Scientist: The target ends in a tryptophan, a broad aromatic ring at the very tip of its chain. It is the UPF0102 protein ENQ61_04885 from Chloroflexota, or possibly one domain of it.

The target sequence is MANTKSTKHTPNKHHTGQRGETAAAAYLQANGYTIVGMNWRCKVGEIDIIARAADGLYVFVEVRTRESIDTAFESVTPHKREKMIRAAYAYADIHPDADENWRIDVIAVVLTLDQPIIQHVQDALDW

The starting nanobody is EVQLVESGGGLVQPGGSLRLSCAASGRTFSIEAMGWFRQAPGQEREFVALILWELGFTDYSDSAKGRFTISRDNAKNTVYLQMNSLKPEDTGVYFCAAKVNDGGVTSYWGQGTQVTVSS

Here is the predicted structure of the unmutated complex.
């Protein structure tokens, strides 16, 4: 099936992603994390949220958002996973406190009319 | 303590399909994520697919995307990997892995199931 361009009748994905990231940041702050940065970019990738855990560990967060429980999940691109890892190393290269002192978490967000539904998976790329 | 048991491996011709299963069992625990990894002879273990348990978000390697589908059955604590359009390059031992909250977040691994794609 050809990919349709009728998405102009759906919510703007940039707007939805911003709402998801805002919800994830609020969740992290409520759970004792300090937000260091958001939407950090480099040549090799990007990091949605940079946070620090109470013990000083840098936590790089990938945020995945959908607009309702009934909306099909968007496929996660393999390139984003690789770009996230590359971005983490790039960040650590220029921020000594993060060198060998980080992990990657995933926060899944379902936006609702009331409160967002959050699933936080720690250390999601180290198995 | 959690145990992971894989099944569904076997010998299949190129272009064929297989469905792998992995059941998690043990004392009080909650699954945060499950995934599949594979290792060919002489190669490093590589990521294939994962699923975030509660909300069902998925991630795939480049080689798996479009051909493999990860899914789960919450009631059975079981993750599946539907593998279609199999190629000889998919040959290897497939390992189930889980990130589990059992008093702290711990990673568990299965013993693996052999998948052989050969004419």
């Amino acid at each position: 099936m050809a990919n349709t361009k009728s998405t102009k009748h759906t919510p703007n994905k940039h707007h939805t992603g911003q709402r998801g990231e805002t919800a994830a940041a609020a969740y992290l702050q409520a759970n004792g994390y300090t937000i260091v940065g958001m939407n950090w970019r480099c040549k090799v990738g990007e990091i949605d949220i940079i946070a620090r855990a109470a013990d000083g560990l840098y936590v790089f967060v990938e945020v995945r958002t959908r607009e309702s429980i009934d909306t099909a999940f968007e496929s996660v691109t393999p390139h984003k996973r690789e770009k996230m890892i590359r971005a983490a190393y790039a960040y650590a290269d220029i921020h000594p406190d993060a060198d060998e002192n980080w992990r990657i978490d995933v926060i899944a967000v379902v936006l609702t009319l009331d409160q967002p539904i959050i699933q936080h998976v720690q250390d999601a790329l180290d198995w | 303590e959690v145990q992971l048991v894989e099944s569904g491996g076997g010998l299949v011709q190129p272009g064929g399909s297989l469905r792998l299963s992995c059941a998690a069992s043990g004392r009080t625990f909650s699954i945060e994520a499950m995934g599949w990894f594979r290792q060919a002879p002489g190669q490093e273990r590589e990521f294939v697919a994962l699923i975030l348990w509660e909300l069902g978000f998925t991630d795939y390697s480049d080689s798996a995307k479009g051909r493999f589908t990860i899914s789960r059955d919450n009631a059975k604590n079981t993750v599946y990997l539907q593998m279609n359009s199999l190629k000889p390059e998919d040959t290897g031992v497939y390992f189930c892995a889980a990130k589990v909250n059992d008093g702290g977040v711990t990673s568990y691994w299965g013993q693996g199931t052999q998948v052989t794609v050969s004419s």

Colleague: All the structures and binding effects here come from computation, not from laboratory measurement. Numbering runs sequentially along each chain, with no antibody scheme. That tryptophan, Trp127, lies against the nanobody's framework and CDR3, while CDR2 covers a neighboring patch of target strands. Each mutant is built on the incumbent, the best design so far, and compared with it.

Scientist: What does Phe57→Leu in CDR2 do?

Colleague: It is predicted to impair binding. The phenylalanine lies across the target's Arg64, Thr65, Arg66, Phe73 and Ala108. Leucine reaches only Ile69 and Phe73, and the pose shifts. A flat ring probably covers the strands and the arginines' long stems better than a smaller, branched side chain.

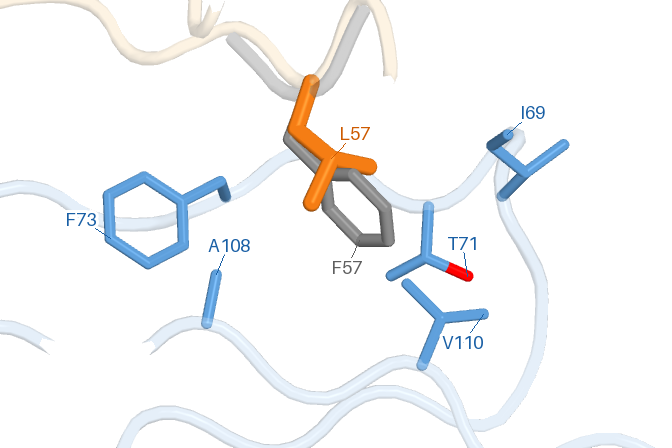
Phe57→Leu near Ile69, Phe73 and Ala108, with the old binder overlaid on the new pose, the old side chain gray, the new one orange and target residues blue. Each close-up shows one of several predicted models, with close polar atoms joined by dashes; the text counts only contacts that most of the models share.

Scientist: And Phe57→Ile, with Met34→Val in CDR1?

Colleague: That mutant scores below the incumbent. Ile57 keeps only the target's Phe73, while position 34 just grazes Trp127 with either side chain. The missing ring is the likelier cause, though the changes aren't separated.

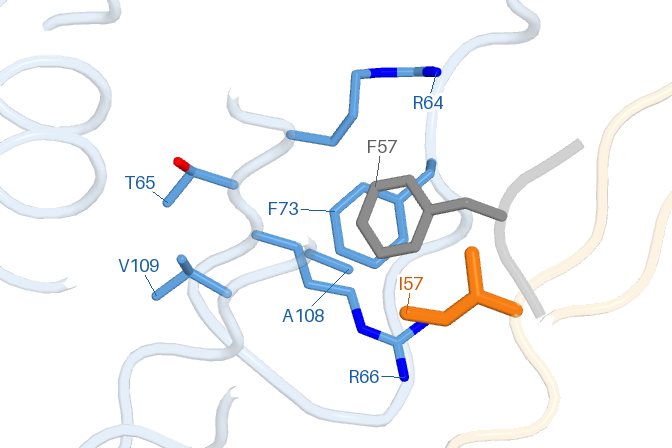
Phe57→Ile with the target's Arg64, Thr65, Arg66, Phe73 and Ala108.

Scientist: What about Leu55→Trp and Asp59→Arg, both in CDR2?

Colleague: They are expected to hurt badly, and the complex can't be modelled reliably. Leu55 normally nestles among the target's Ala108, Val110, Ile117 and Gln119, where tryptophan may be too bulky. Asp59 forms salt bridges with the target's Arg64 and Arg81, which arginine would likely repel. Either could be responsible.

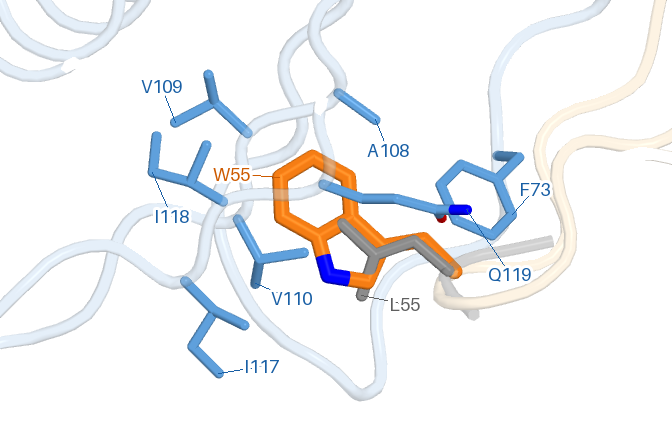
Leu55→Trp overlaid on the earlier pose, beside the target's Ala108, Val110, Ile117 and Gln119.

Scientist: How do Leu52→Val and Leu55→Ile fare in that loop?

Colleague: The pair is predicted to be deleterious. Position 52 trades the target's Val106 and Val121 for Phe73 and Gln119. Ile55 loses Val110 and the backbone hydrogen bond to Gln119. Both new side chains branch next to the backbone, which may alter how the loop sits.

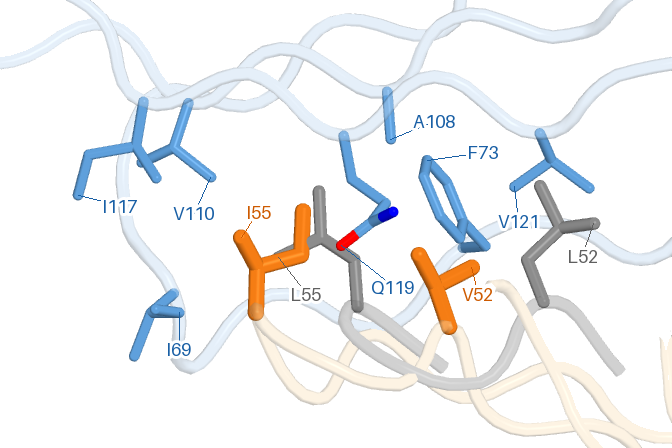
Leu52→Val and Leu55→Ile among the target's Phe73, Ala108, Val110, Gln119 and Val121.

Scientist: Suppose the only change is Leu52→Ala.

Colleague: It is predicted to be neutral, and the incumbent stays. Alanine merely brushes the target's Gln119 and Val121. The nanobody's Phe57 takes over Val106 while letting go of Arg64 and Arg66, and its Leu50 meets Trp127, so neighbors may compensate.

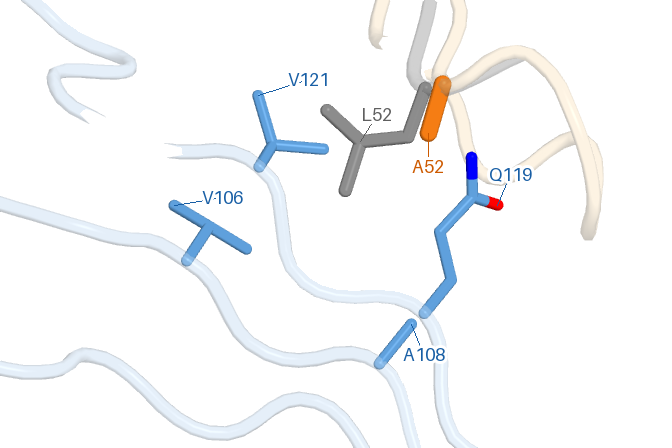
Leu52→Ala facing the target's Val106, Gln119 and Val121.

Scientist: What happens with Glu32→Gln in CDR1 and Glu54→Asp in CDR2?

Colleague: This mutant scores above the incumbent and replaces it. Both positions keep their backbone hydrogen bonds to the target's Gln119, with 32 still against Val121 and 54 against Gln119. One change removes a negative charge and the other shortens an acidic side chain, but the unchanged contacts don't explain the gain.

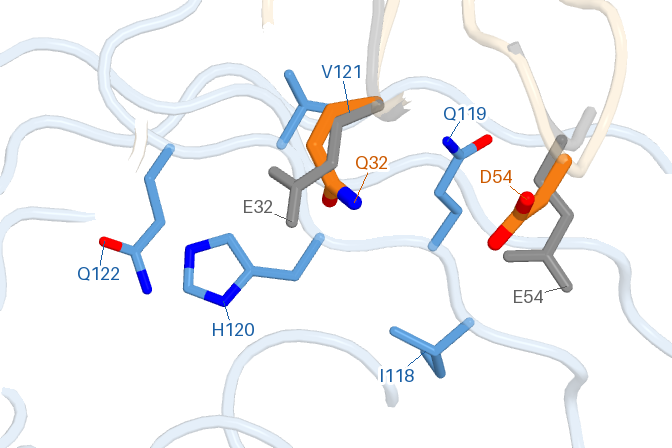
Glu32→Gln and Glu54→Asp along the target's Gln119, His120 and Val121.

Scientist: And Asp59→Gln in CDR2?

Colleague: It is predicted to diminish binding sharply. In this incumbent, Asp59 only skims the target's Arg64 and Ser75. Glutamine rests on Ser75, and the nanobody's Phe57 loses Thr65. Those small shifts hardly account for the drop. Perhaps negative charge near the target's arginines matters even without a steady salt bridge.

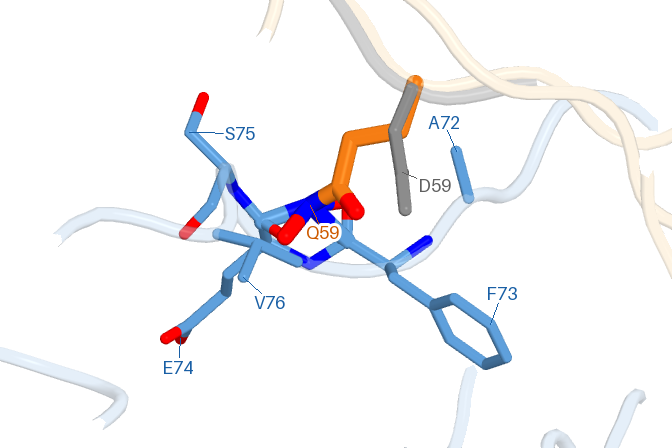
Asp59→Gln near the target's Glu74, Ser75 and Val76, with the old binder overlaid on the new pose.

Scientist: Take Phe29→Ser in CDR1 with Leu50→Tyr in CDR2.

Colleague: Together they are predicted to improve binding, and both carry forward. Position 29 has no lasting target contact either way. Leu50 hardly reaches the target's Arg81 and Trp127, whereas tyrosine settles against Trp127. The nanobody's Ser107 also meets that ring, and its Leu52 meets Val121. Better enclosure of the tryptophan is plausible, but neither change can claim the credit alone.

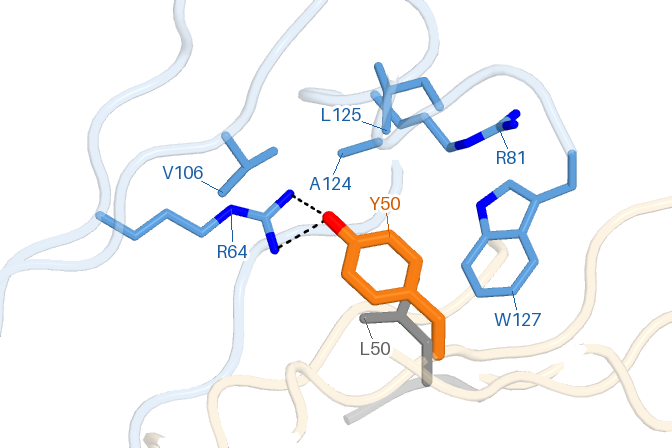
Leu50→Tyr with the target's Arg81, Val106, Leu125 and Trp127.

Scientist: What of Tyr50→Lys and Leu52→Tyr in CDR2?

Colleague: The mutant scores far below the incumbent. Lys50 still touches the target's Trp127 and hydrogen-bonds to the backbone there and at Ala124, while Tyr52 adds Val106 to its Val121 contact. However, the nanobody's Lys99 loses Ala124 and its bond to Asp126, and Ser107 leaves Trp127. The new contacts may come at the expense of CDR3's hold on the tail.

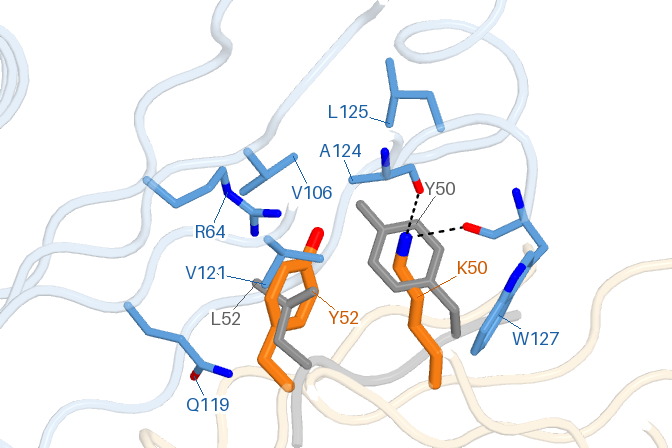
Tyr50→Lys and Leu52→Tyr beside the target's Val106, Val121, Ala124 and Trp127.

Scientist: And Tyr50→Leu with Phe57→Ile?

Colleague: A large loss of binding is predicted. Leu50 drops the contact with the target's Trp127. Ile57 touches only Phe73, giving up Arg64, Thr65, Arg66, Ala108 and Val110. That echoes the earlier replacements of the ring, although position 50 could contribute.

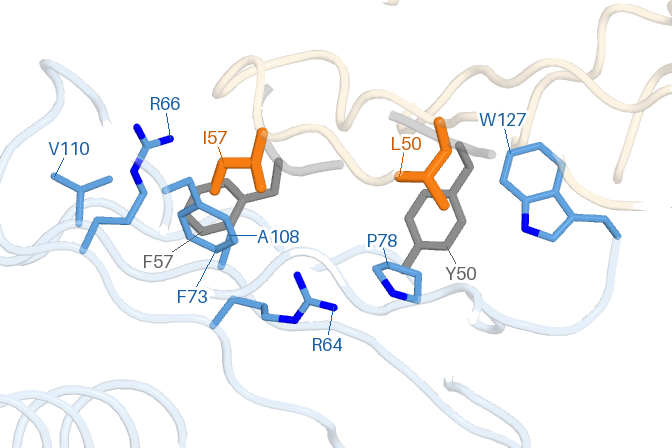
Tyr50→Leu and Phe57→Ile with the target's Arg64, Arg66, Phe73 and Trp127.

Scientist: How about Leu55→Ile by itself?

Colleague: It is expected to hurt considerably. Isoleucine keeps the target's Val110, Ile117 and Gln119, including the backbone hydrogen bond, but exchanges Ala108 for Ile118. The two side chains are isomers, so this hollow seems to select for shape as well as hydrophobicity.

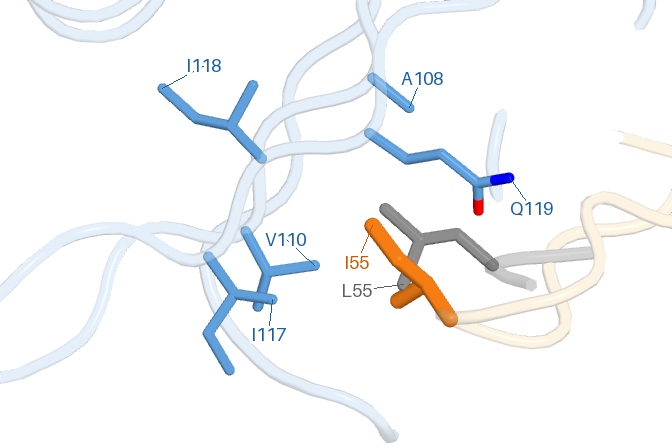
Leu55→Ile among the target's Ala108, Val110, Ile117, Ile118 and Gln119.

Scientist: What does Leu52→Ala do in the present incumbent?

Colleague: It scores about level, so leucine stays. The contact with the target's Val121 fades, and the nanobody's Leu55 and Phe57 shed some packing, while its Gln32 gains hydrogen bonds to Gln122. A large side chain at 52 looks dispensable.

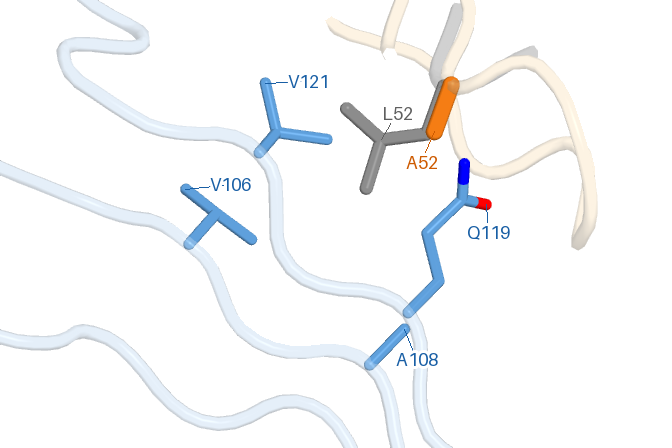
Leu52→Ala near the target's Val106, Ala108, Gln119 and Val121.

Scientist: And Leu52→Ala combined with Leu55→Arg?

Colleague: That is predicted to be strongly deleterious, and no dependable pose emerges. Since the alanine alone is neutral, suspicion falls on Arg55. It would bring a long, charged side chain to the target's hydrophobic Ala108, Val110 and Ile117.

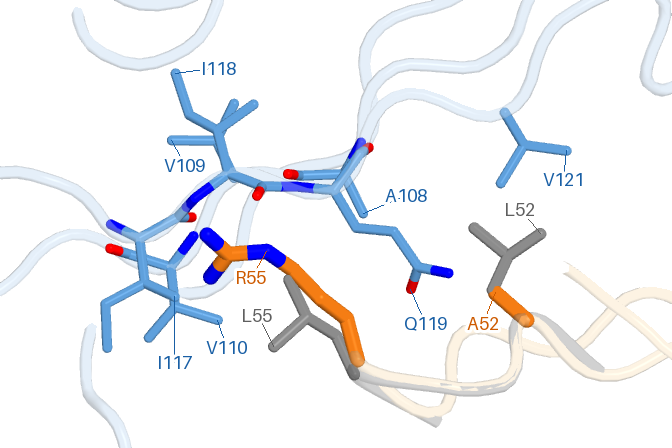
Leu52→Ala and Leu55→Arg overlaid on the earlier pose, by the target's Ala108, Val110, Ile117 and Val121.

Scientist: What comes of Thr58→Pro in CDR2 and Val105→Ser in CDR3?

Colleague: They are expected neither to help nor to hurt, and aren't kept. Thr58 has only glancing contacts, while proline meets the target's Phe73 and makes a backbone hydrogen bond to Arg64. Ser105 replaces valine's packing against Gln122 with a hydrogen bond to its backbone. The extra bonds bring no net gain.

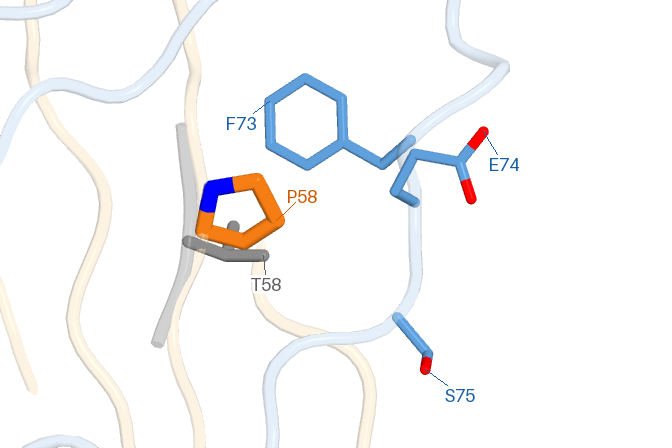
Thr58→Pro beside the target's Phe73, Glu74 and Ser75.

Scientist: And Asp54→Glu with Phe57→Ile?

Colleague: These are predicted to impair binding severely, leaving the binder's placement uncertain. In the incumbent, Asp54 bonds through its backbone to the target's Gln119, and Phe57 spans the strands. Glutamate is compatible with the starting pose, whereas every mutant with Ile57 has fallen behind, so I suspect the isoleucine more.

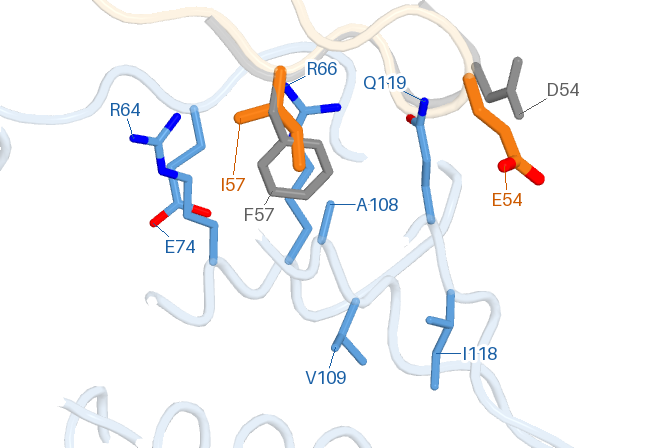
Asp54→Glu and Phe57→Ile overlaid on the earlier pose, near the target's Arg64, Arg66, Ala108 and Gln119.

Scientist: What about Leu55→Ile with Asp59→Asn?

Colleague: That mutant scores well below the incumbent, by a wide margin. Ile55 picks up the target's Ile118 but loses Ala108 and Val110. Asp59 lightly touches Arg64, while uncharged asparagine moves to Ser75 and Val76, bonding to the latter's backbone. Ile55 alone is already costly, so asparagine's share is unclear.

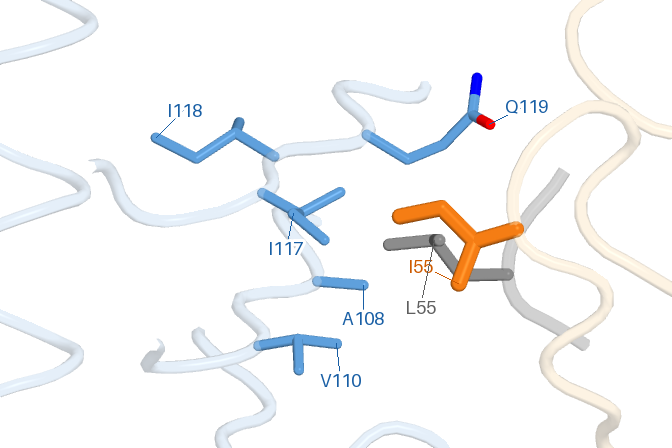
Leu55→Ile facing the target's Ala108, Val110, Ile117, Ile118 and Gln119.

Scientist: How does Ser107→Asn in CDR3 do?

Colleague: It is predicted to boost binding, and becomes the incumbent. Asparagine keeps serine's contact with the target's Trp127 and adds a hydrogen bond to the backbone of Asp126, probably thanks to its longer reach. The nanobody's Val105 also gains Asp123, although Tyr50 eases away from Trp127.

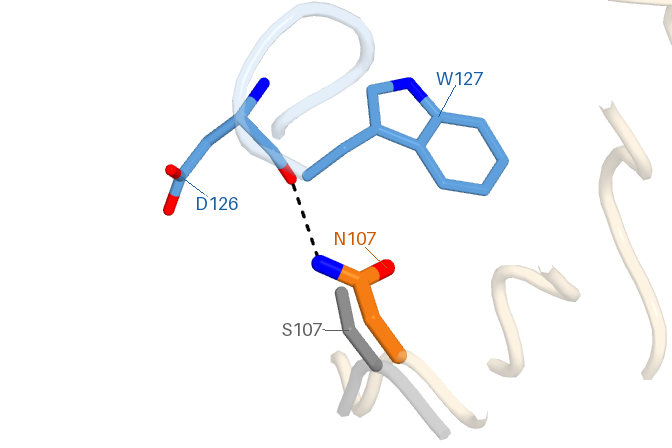
Ser107→Asn with the target's Asp126 and Trp127.

Scientist: And Tyr50→Leu on that background?

Colleague: It is predicted to be neutral, so tyrosine remains. Here Tyr50 only brushes the target's Val106, Leu125 and Trp127. Leucine lies against Trp127, and the nanobody's Asp59 regains a salt bridge with Arg64. Position 50 apparently needs no ring in this setting, which further implicates Ile57 in their earlier pairing.

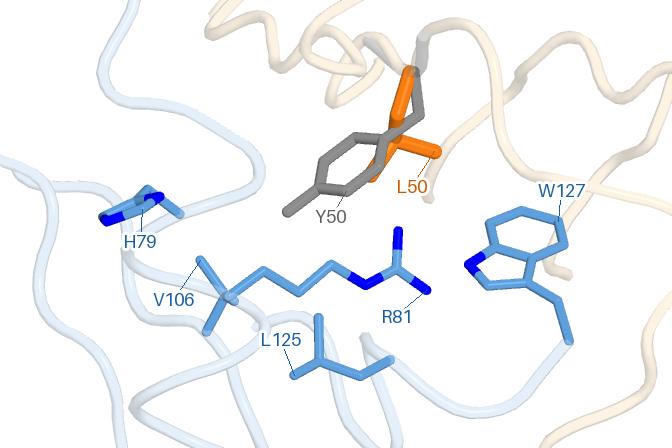
Tyr50→Leu near the target's Arg81, Val106, Leu125 and Trp127.

Scientist: Which design is best overall?

Colleague: The one carrying Phe29→Ser, Glu32→Gln, Leu50→Tyr, Glu54→Asp and Ser107→Asn. It scores far above the start, and its interface is predicted with confidence.

Its sequence is EVQLVESGGGLVQPGGSLRLSCAASGRTSSIQAMGWFRQAPGQEREFVAYILWDLGFTDYSDSAKGRFTISRDNAKNTVYLQMNSLKPEDTGVYFCAAKVNDGGVTNYWGQGTQVTVSS

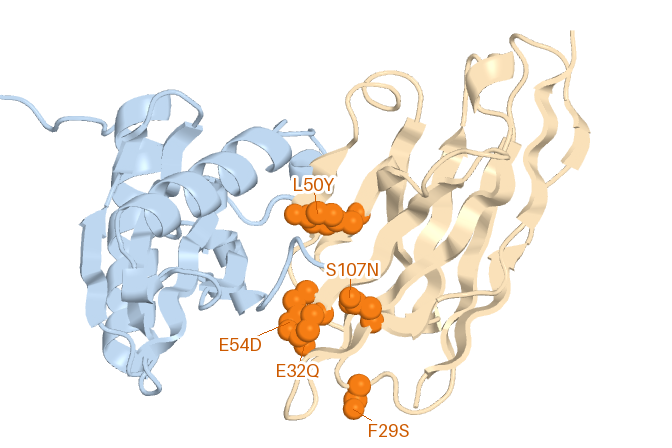
The whole final complex, with the target pale blue, the binder pale orange and side chains that differ from the start as orange spheres.

Scientist: So what does this target want from a binder?

Colleague: The predictions favor enclosing its Trp127 with the nanobody's Ala33, Phe37, Ala97, Lys99, Asn107 and Trp109. Lys99 and Asn107 also donate hydrogen bonds to the tail's backbone, though only 107 is varied among these positions.

On the target's strands, they favor leucine at binder position 55, against Ala108, Val110 and Ile117, and phenylalanine at 57, across Arg64 to Arg66. Binder positions 32, 54 and 55 hold Gln119 through backbone hydrogen bonds, with Gln32 and Asp54 preferred as a pair. Aspartate is the safest choice at 59, while 50 accepts leucine or tyrosine and 52 tolerates alanine.

They argue against isoleucine at 55, and probably tryptophan or arginine there, as well as leucine or isoleucine at 57, giving up the acid at 59, and pairing Lys50 with Tyr52.